# Reshaping a helical minibinder against FadD13

The surface our binder covers on FadD13, a long-chain-fatty-acid–CoA ligase from Actinomycetes, centres on a strand of valine and phenylalanine side chains, flanked by loops and short helices that carry acidic residues. The binder has 65 residues and lays two helices across this surface. All structures and binding outcomes here are computed, not measured.

Target sequence: MYIAGREDDMIVSGGENVFATEVENVLAHHPAIADVGVIGVPDNEFGQRLRAYIQPRDDVAAPTPDEVKAFVRERLERYKTPRDVVFVNSLPRNPTGKLLRSRLHQFDETTTPSAAPPGLAAGGKPE

Starting binder: GPLEQIRINIQLINLNLTLIRRALRRMERTDDPADRARDREKIEYSREQVRLRLAAIRRLIAAHQ

In silico complex, binder last:
């Protein structure tokens, strides 16, 4: 069988292939969502997990994270349901409207930089 | 860079504060326990986002030096 999907849109979660655009298309139909982007992020248990970035509409009540997840779960296989929901003001798109997925990480909570000294004897790296 | 990341975190704080305010206003206008529970969930999610984003700003300021 030939795979016709785009490789940069495919997320492997728990050994399952998930196309980001499939989840995005479903969420785009939610009446309280103005725009959406989905990516895979590293996950210790599943390899990757899905993170949804949601721009809520201004004129209606925003969905809860559980409502976002339920909307997908009701319409797609359970493994395609985002585990993370992040609300944002706007999604990064180029002038033709294409989602700039590589810029979505800018909305993630910044992890501590590797400025911490190697003070963990068990986990530290030698110089 | 780090200044742009600080700006993004401030924007997300402002968004989440707006979501909290809207949920509180809806709770003032409804007695339905299910609607009130949904609004409490929104508030708790957004409060946690504000806390996380403030912490991120502190780390970015510290790392900028």
């Amino acid at each position: 069988m030939y795979i016709a999907g785009r490789e940069d849109d495919m997320i492997v979660s728990g050994g399952e292939n998930v196309f980001a655009t499939e989840v995005e298309n479903v969420l785009a139909h939610h009446p309280a969502i103005a725009d959406v982007g989905v990516i895979g992020v590293p996950d210790n248990e599943f390899g990757q997990r899905l993170r949804a970035y949601i721009q809520p509409r201004d004129d209606v009540a925003a969905p809860t994270p559980d409502e976002v997840k339920a909307f997908v779960r009701e319409r797609l296989e359970r493994y395609k349901t985002p585990r993370d929901v992040v609300f944002v003001n706007s999604l990064p798109r180029n002038p033709t409207g294409k989602l700039l997925r590589s810029r979505l990480h800018q909305f993630d909570e910044t992890t501590t930089p590797s400025a911490a000294p190697p003070g963990l004897a068990a986990g530290g790296k030698p110089e | 860079g780090p200044l742009e990341q600080i700006r993004i975190n401030i924007q997300l704080i402002n968004l989440n504060l707006t979501l909290i305010r809207r949920a509180l206003r809806r709770m003032e206008r409804t007695d339905d326990p299910a609607d009130r529970a949904r609004d409490r969930e929104k508030i708790e999610y957004s409060r946690e986002q504000v806390r996380l984003r403030l912490a991120a700003i502190r780390r970015l300021i510290a790392a900028h030096q």

Each step makes substitutions in the template, the best design so far, and is judged against it. Substituted positions always belong to the binder.

## Step 1: L12M and R38H

Which binds more strongly, the template or its L12M, R38H variant?

Prediction: The template does. Its L12 rests against target V88 and F107, and its R38 forms a salt bridge with target E67. Methionine is more flexible than leucine, and histidine is short and mostly uncharged. Either could matter, but the variant cannot be placed reliably on the target, so we cannot tell.

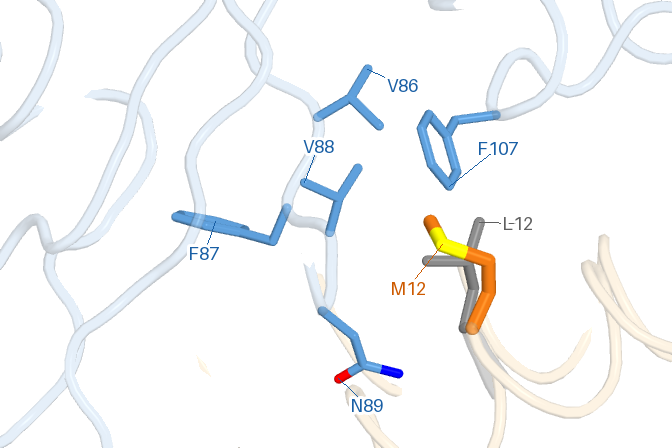
L12M near target F87, V88 and F107, with the old side chain gray, the new one orange and target residues blue. Only one of the repeated predictions is pictured each time, with dashes for its possible hydrogen bonds; some don't hold up in repeat predictions, and the text doesn't count them.

## Step 2: L19R and A63E

What verdict would you give L19R with A63E?

Prediction: Very unfavourable; binding falls sharply. Binder L19, on the first helix, only grazes target A62, and binder A63 has no lasting contact. No dependable complex emerges, though we may suspect that arginine brings a charge into largely nonpolar surroundings.

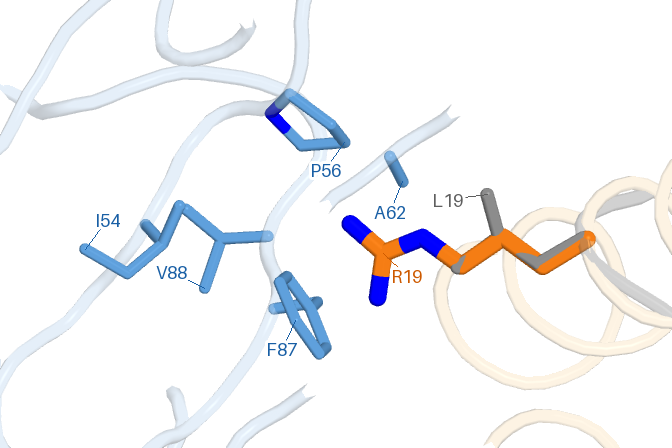
L19R, laid onto the template's pose, near target P56, A62 and F87.

## Step 3: I8T and R59H

Where does the I8T, R59H variant stand relative to the template?

Prediction: Behind it in binding. Binder I8 lies against target Q106 and F107, and binder R59 against target T112. The variant's placement is uncertain. Threonine offers an aromatic ring less nonpolar surface than isoleucine does, a plausible cost that we cannot separate from R59H.

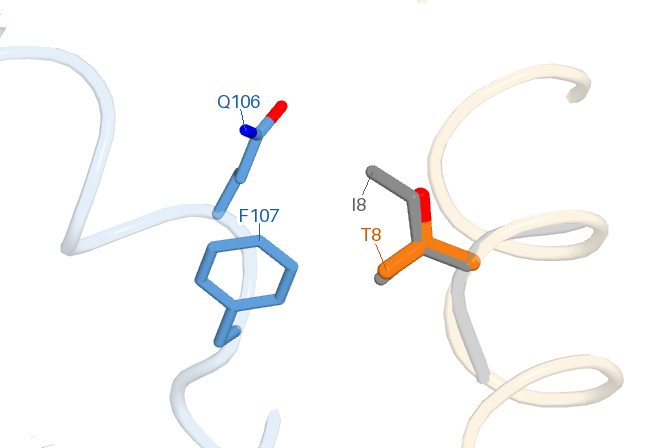
I8T, laid onto the template's pose, beside target Q106 and F107.

## Step 4: R38K and E41I

How would you characterise the effect of R38K and E41I on the bound state?

Prediction: It is destabilised. Lysine keeps the charge that binder R38 offers target E67, and isoleucine removes the charge that binder E41 holds near target D66. Both sound reasonable, yet no trustworthy pose results, and the contacts leave the loss unexplained.

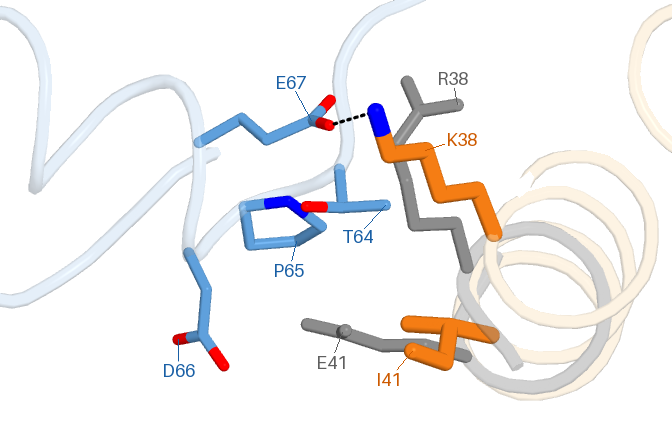
R38K and E41I beside target T64, D66 and E67.

## Step 5: L52F and R53I

Does the L52F, R53I variant bind more tightly than the template?

Prediction: No; binding is far weaker. Binder L52 leans on target E109, while binder R53 hydrogen-bonds to the backbone of target F107 and D108. An isoleucine side chain cannot make such bonds, and phenylalanine adds bulk next door. With no settled pose, both remain suspects.

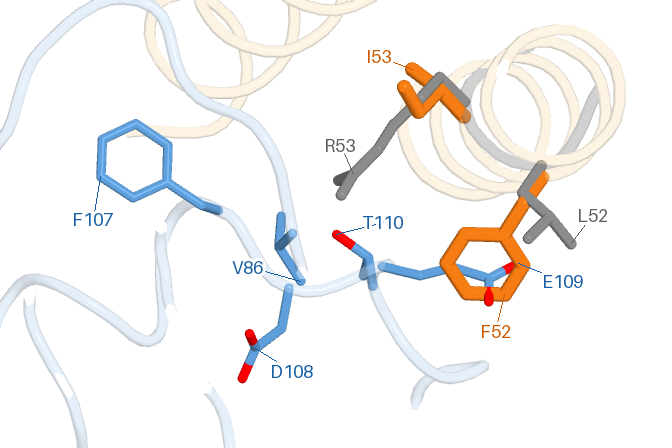
L52F and R53I, laid onto the template's pose, near target F107, D108 and E109.

## Step 6: Y45H

Should we worry about Y45H, or welcome it?

Prediction: Worry; binding worsens. On the second helix, binder Y45 nestles against target P65 and F87 and hydrogen-bonds to the backbone of target V85. The variant has no reliable placement. Histidine is probably too short and polar to do both jobs.

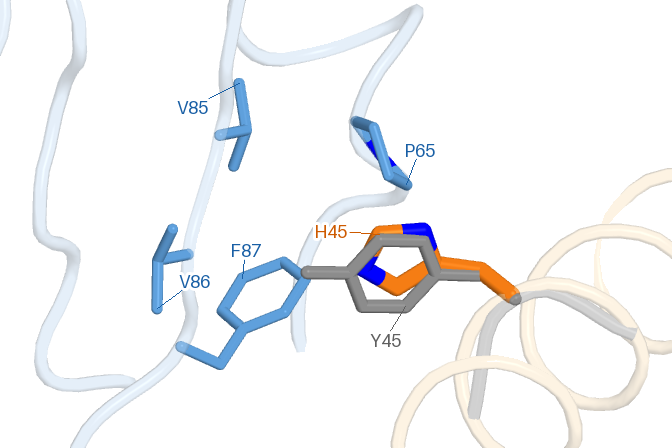
Y45H, laid onto the template's pose, among target P65, V85 and F87.

## Step 7: E41L and L52K

Rank E41L with L52K against the template: which binds more strongly?

Prediction: Neither; they look about equivalent. Binder L41 removes the like charge near target D66 but only skims target T64, which E41 rested against. Binder K52 meets target E109 as leucine did, without a salt bridge, and binder K42 gains contact with target P63. Tidier charges bring no net gain, so we keep the template.

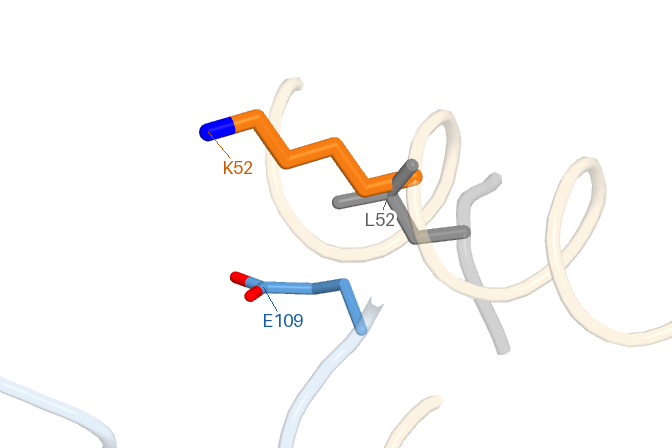
L52K beside target E109.

## Step 8: Y45R and R59A

What is your verdict on Y45R with R59A?

Prediction: Strongly unfavourable; binding drops a long way, and no credible pose is found. Arginine replaces the ring lying on target P65 and F87 with a flexible, charged chain, while alanine gives up the reach to target T112. Given Y45H, losing the tyrosine is the likelier cause.

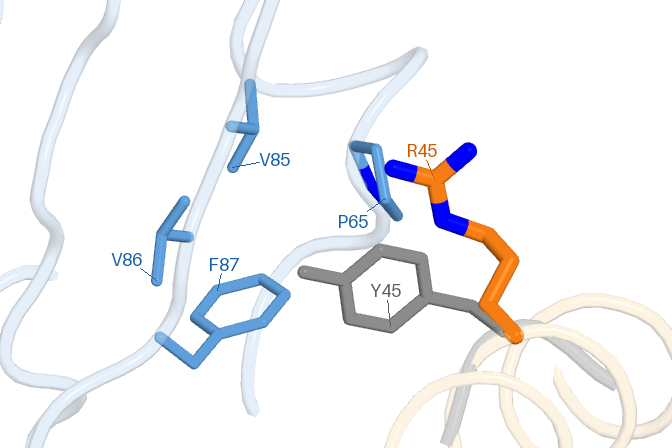
Y45R, laid onto the template's pose, among target P65, V85 and F87.

## Step 9: Q11F

Where does Q11F stand against the template?

Prediction: Far behind in binding. Binder Q11 only brushes target N89, so that contact hardly explains the loss, and the variant's pose is unresolved. Perhaps a large, rigid ring is awkward at this polar rim.

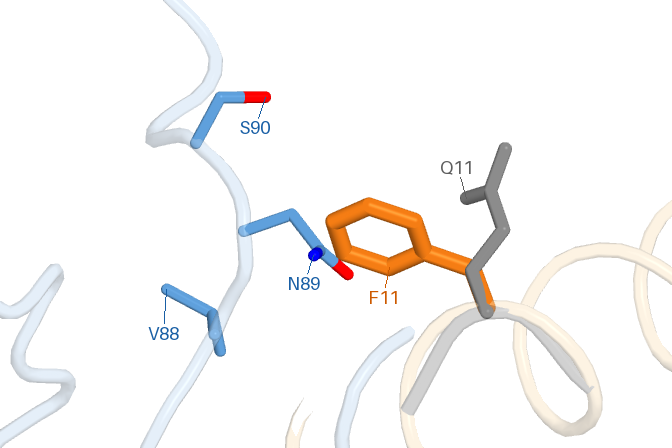
Q11F, laid onto the template's pose, near target V88, N89 and S90.

## Step 10: K42R

What does K42R do to the bound state?

Prediction: It stabilises it greatly. Binder K42 hydrogen-bonds to the backbone of target A62 and rests on target T64. Arginine keeps both, settles against A62 and adds a salt bridge to target E67. Its longer, forked side chain apparently serves backbone and acid at once. This variant becomes the template.

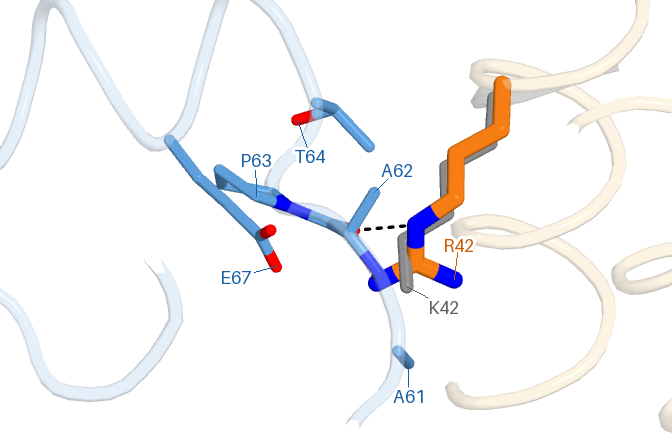
K42R among target A62, T64 and E67.

## Step 11: R26F and R53Q

With R26F and R53Q, is binding tighter than the template's?

Prediction: No; it is weaker. Binder F26 keeps the contact with target A61 and adds target V60. Binder Q53, however, loses arginine's hold on the target's F107 backbone and E109, and merely grazes target T110 and T111. Binder L52 also leaves E109. The losses at this end seem to outweigh the added packing.

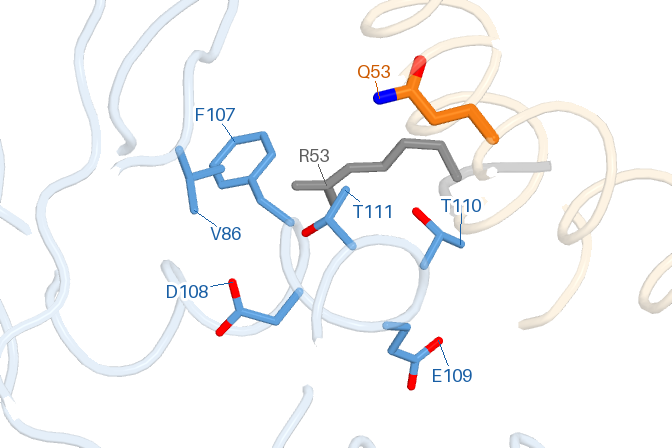
R53Q near target F107, E109, T110 and T111.

## Step 12: L15W and R53Y

Are L15W and R53Y cause for concern or for hope?

Prediction: Concern; binding is much worse. Binder L15 fits against target F87, V88 and N89, where tryptophan may be too large. Tyrosine removes the positive charge of binder R53 beside target E109. No convincing complex forms, so we cannot divide the blame.

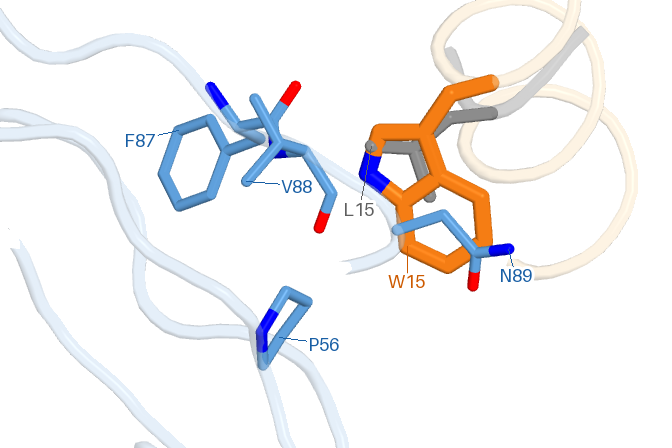
L15W near target F87, V88 and N89.

## Step 13: G1S and L19I

Which binds more strongly, the template or its G1S, L19I variant?

Prediction: The variant appears stronger. Neither glycine nor serine at the binder's tip holds the target steadily. But where L19 only grazed target A62, I19 sits against both A62 and target F87. Its branch near the backbone may fit this nonpolar spot better, although L19I is not tested alone. Both substitutions enter the template.

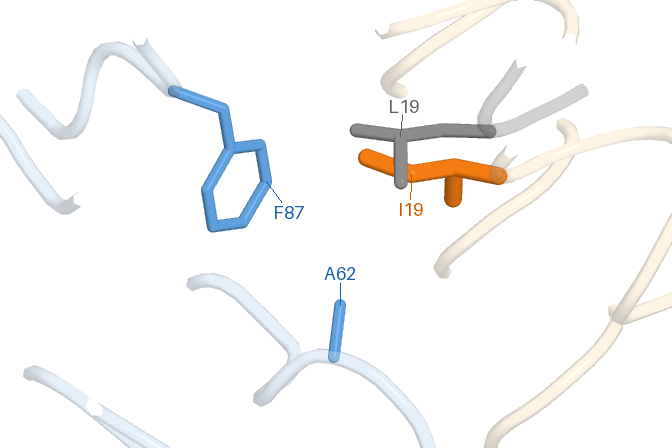
L19I beside target A62 and F87.

## Step 14: R42M and R53E

How would you judge R42M with R53E?

Prediction: Unfavourable; binding goes down. Binder M42 trades arginine's hydrogen bond and salt bridge for packing across target A62, P63, T64 and F87. Binder E53 loses the bond to target F107 and a salt bridge this template makes with target E109, touching target T111 instead. The pose moves: binder Q5 reaches target T110, and binder I19 leaves A62. An acid facing an acidic loop is a plausible culprit.

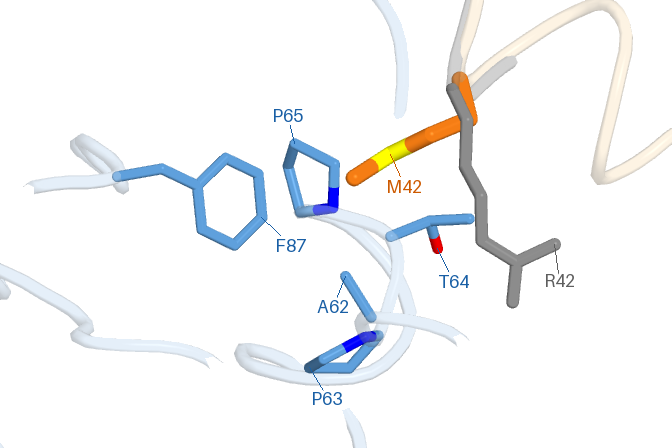
R42M near target A62, P63, T64 and F87, with the old binder laid onto the new pose.

## Step 15: Q49H and L60I

Where would you place the Q49H, L60I variant relative to the template?

Prediction: Far behind in binding. Binder Q49 has only a glancing contact with target E109, H49 has no steady one, and position 60 has none either way. Yet the binder repositions, and its Y45 loses both target F87 and the bond to target V85. That loss may explain the fall, though its trigger is unclear.

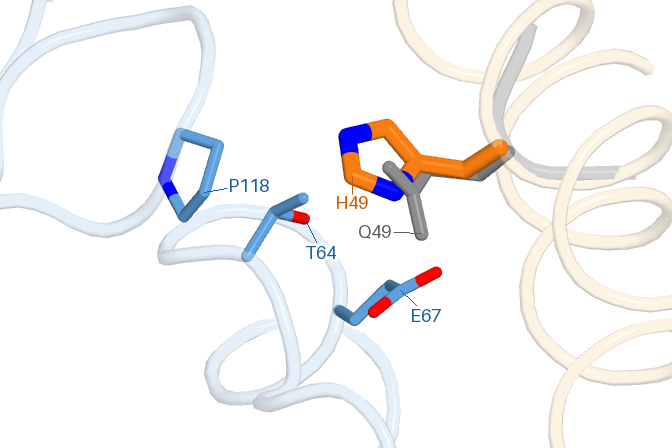
Q49H with target T64, E67 and P118, the old binder laid onto the new pose.

## Step 16: R59L

How does R59L affect the bound state?

Prediction: Its stability is essentially unaltered. Binder R59 now just brushes target T111, and leucine makes no lasting contact. Although the pose moves, this position seems to contribute little. The template stays.

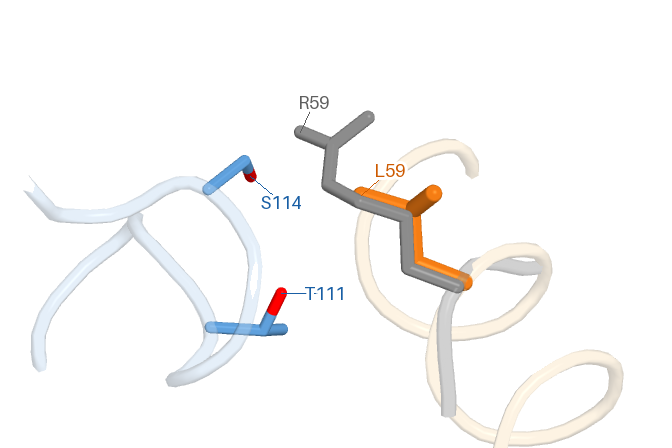
R59L near target T111 and S114.

## Step 17: D35E and R42L

Does the D35E, R42L variant bind more tightly than the template?

Prediction: Yes, it does. Binder position 35 has no steady contact before or after. Binder L42 gives up the bond to target A62 and the salt bridge to target E67, keeps target T64 and gains target F87. The pose adjusts, and binder I19 leaves A62. Nonpolar packing may repay the lost polar contacts. Methionine also reached F87, but R53E may have masked any benefit. Both substitutions enter the template.

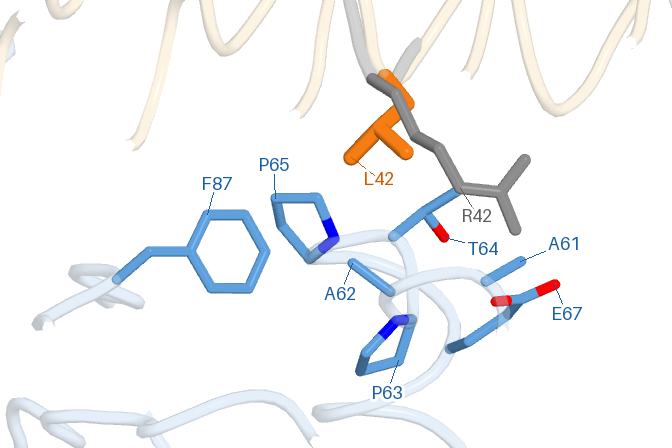
R42L among target A62, T64, E67 and F87.

## Step 18: R38Q and L52M

Should R38Q with L52M trouble us or please us?

Prediction: It should trouble us; binding worsens. Binder R38 lies along target T64 and E67 and pairs with the latter's charge, whereas Q38 keeps only a hydrogen bond to E67. Binder M52 touches target E109 more fully than leucine does. The neutral glutamine probably costs more than methionine returns.

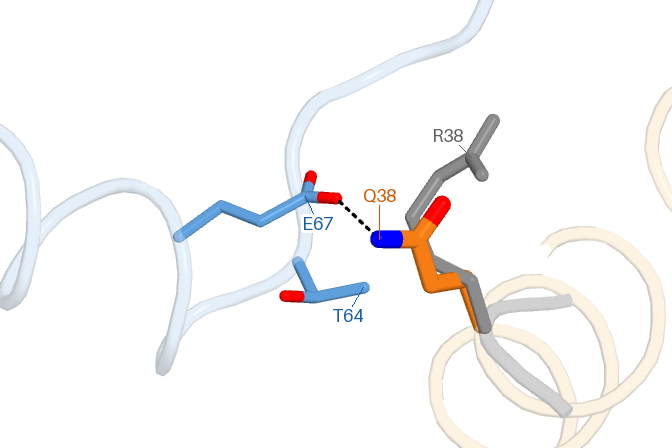
R38Q beside target T64 and E67.

## Step 19: P2L and L42R

Rank P2L with L42R against the template: which binds more strongly?

Prediction: The template does. Binder position 2 makes no steady contact either way. As the pose moves, binder R42 regains its bonds to target A62 and E67, and binder I19 returns to A62, but position 42 loses target F87. This supports leucine over arginine, though P2L clouds the comparison.

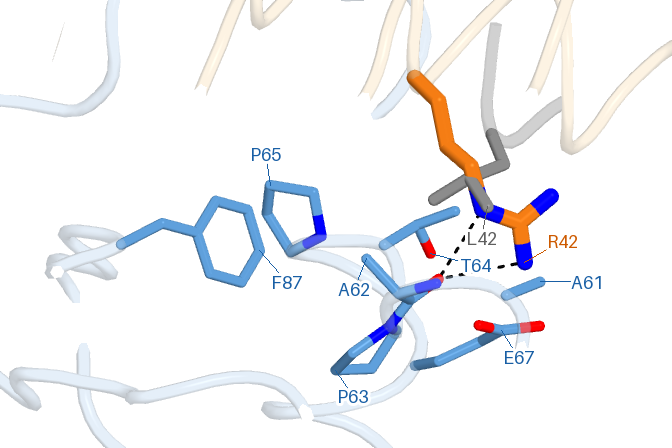
L42R among target A62, T64, E67 and F87.

## The final design

The best design comes from step 17 and carries G1S, L19I, D35E and K42L. It is predicted to bind far better than the start, through a confidently modelled interface.

Final binder: SPLEQIRINIQLINLNLTIIRRALRRMERTDDPAERARDRELIEYSREQVRLRLAAIRRLIAAHQ

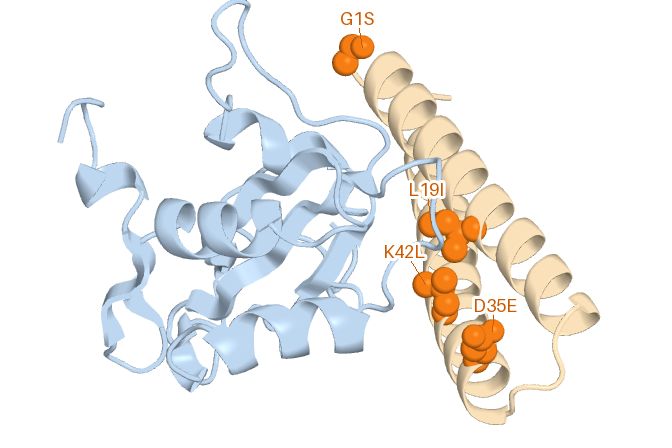
The final complex, with the target pale blue, the binder pale orange and side chains that differ from the start as orange spheres.

## What this target wants

The predictions favor a nonpolar centre over target F87, V88 and F107, covered by medium-sized aliphatic side chains: binder I8, L12, L15, I19 and L42. At position 42, arginine does much better than lysine, and leucine seems better still. They also favor tyrosine at binder position 45, its ring against target P65 and F87 and its hydroxyl within reach of the V85 backbone.

Around that centre, they favor arginine at binder position 38 for target E67, and at 53 for the target's F107 backbone and E109. Every variant replacing either fares worse, though always alongside another substitution. Binder R22 and R26 complete the rim at target D58 and A61, while positions 41, 52 and 59 tolerate some change.

The predictions argue against phenylalanine at binder position 11 and against anything that dislodges Y45. Less certainly, since these come from paired substitutions, they discourage a large ring at 15, a charge at 19 and an acid at 53.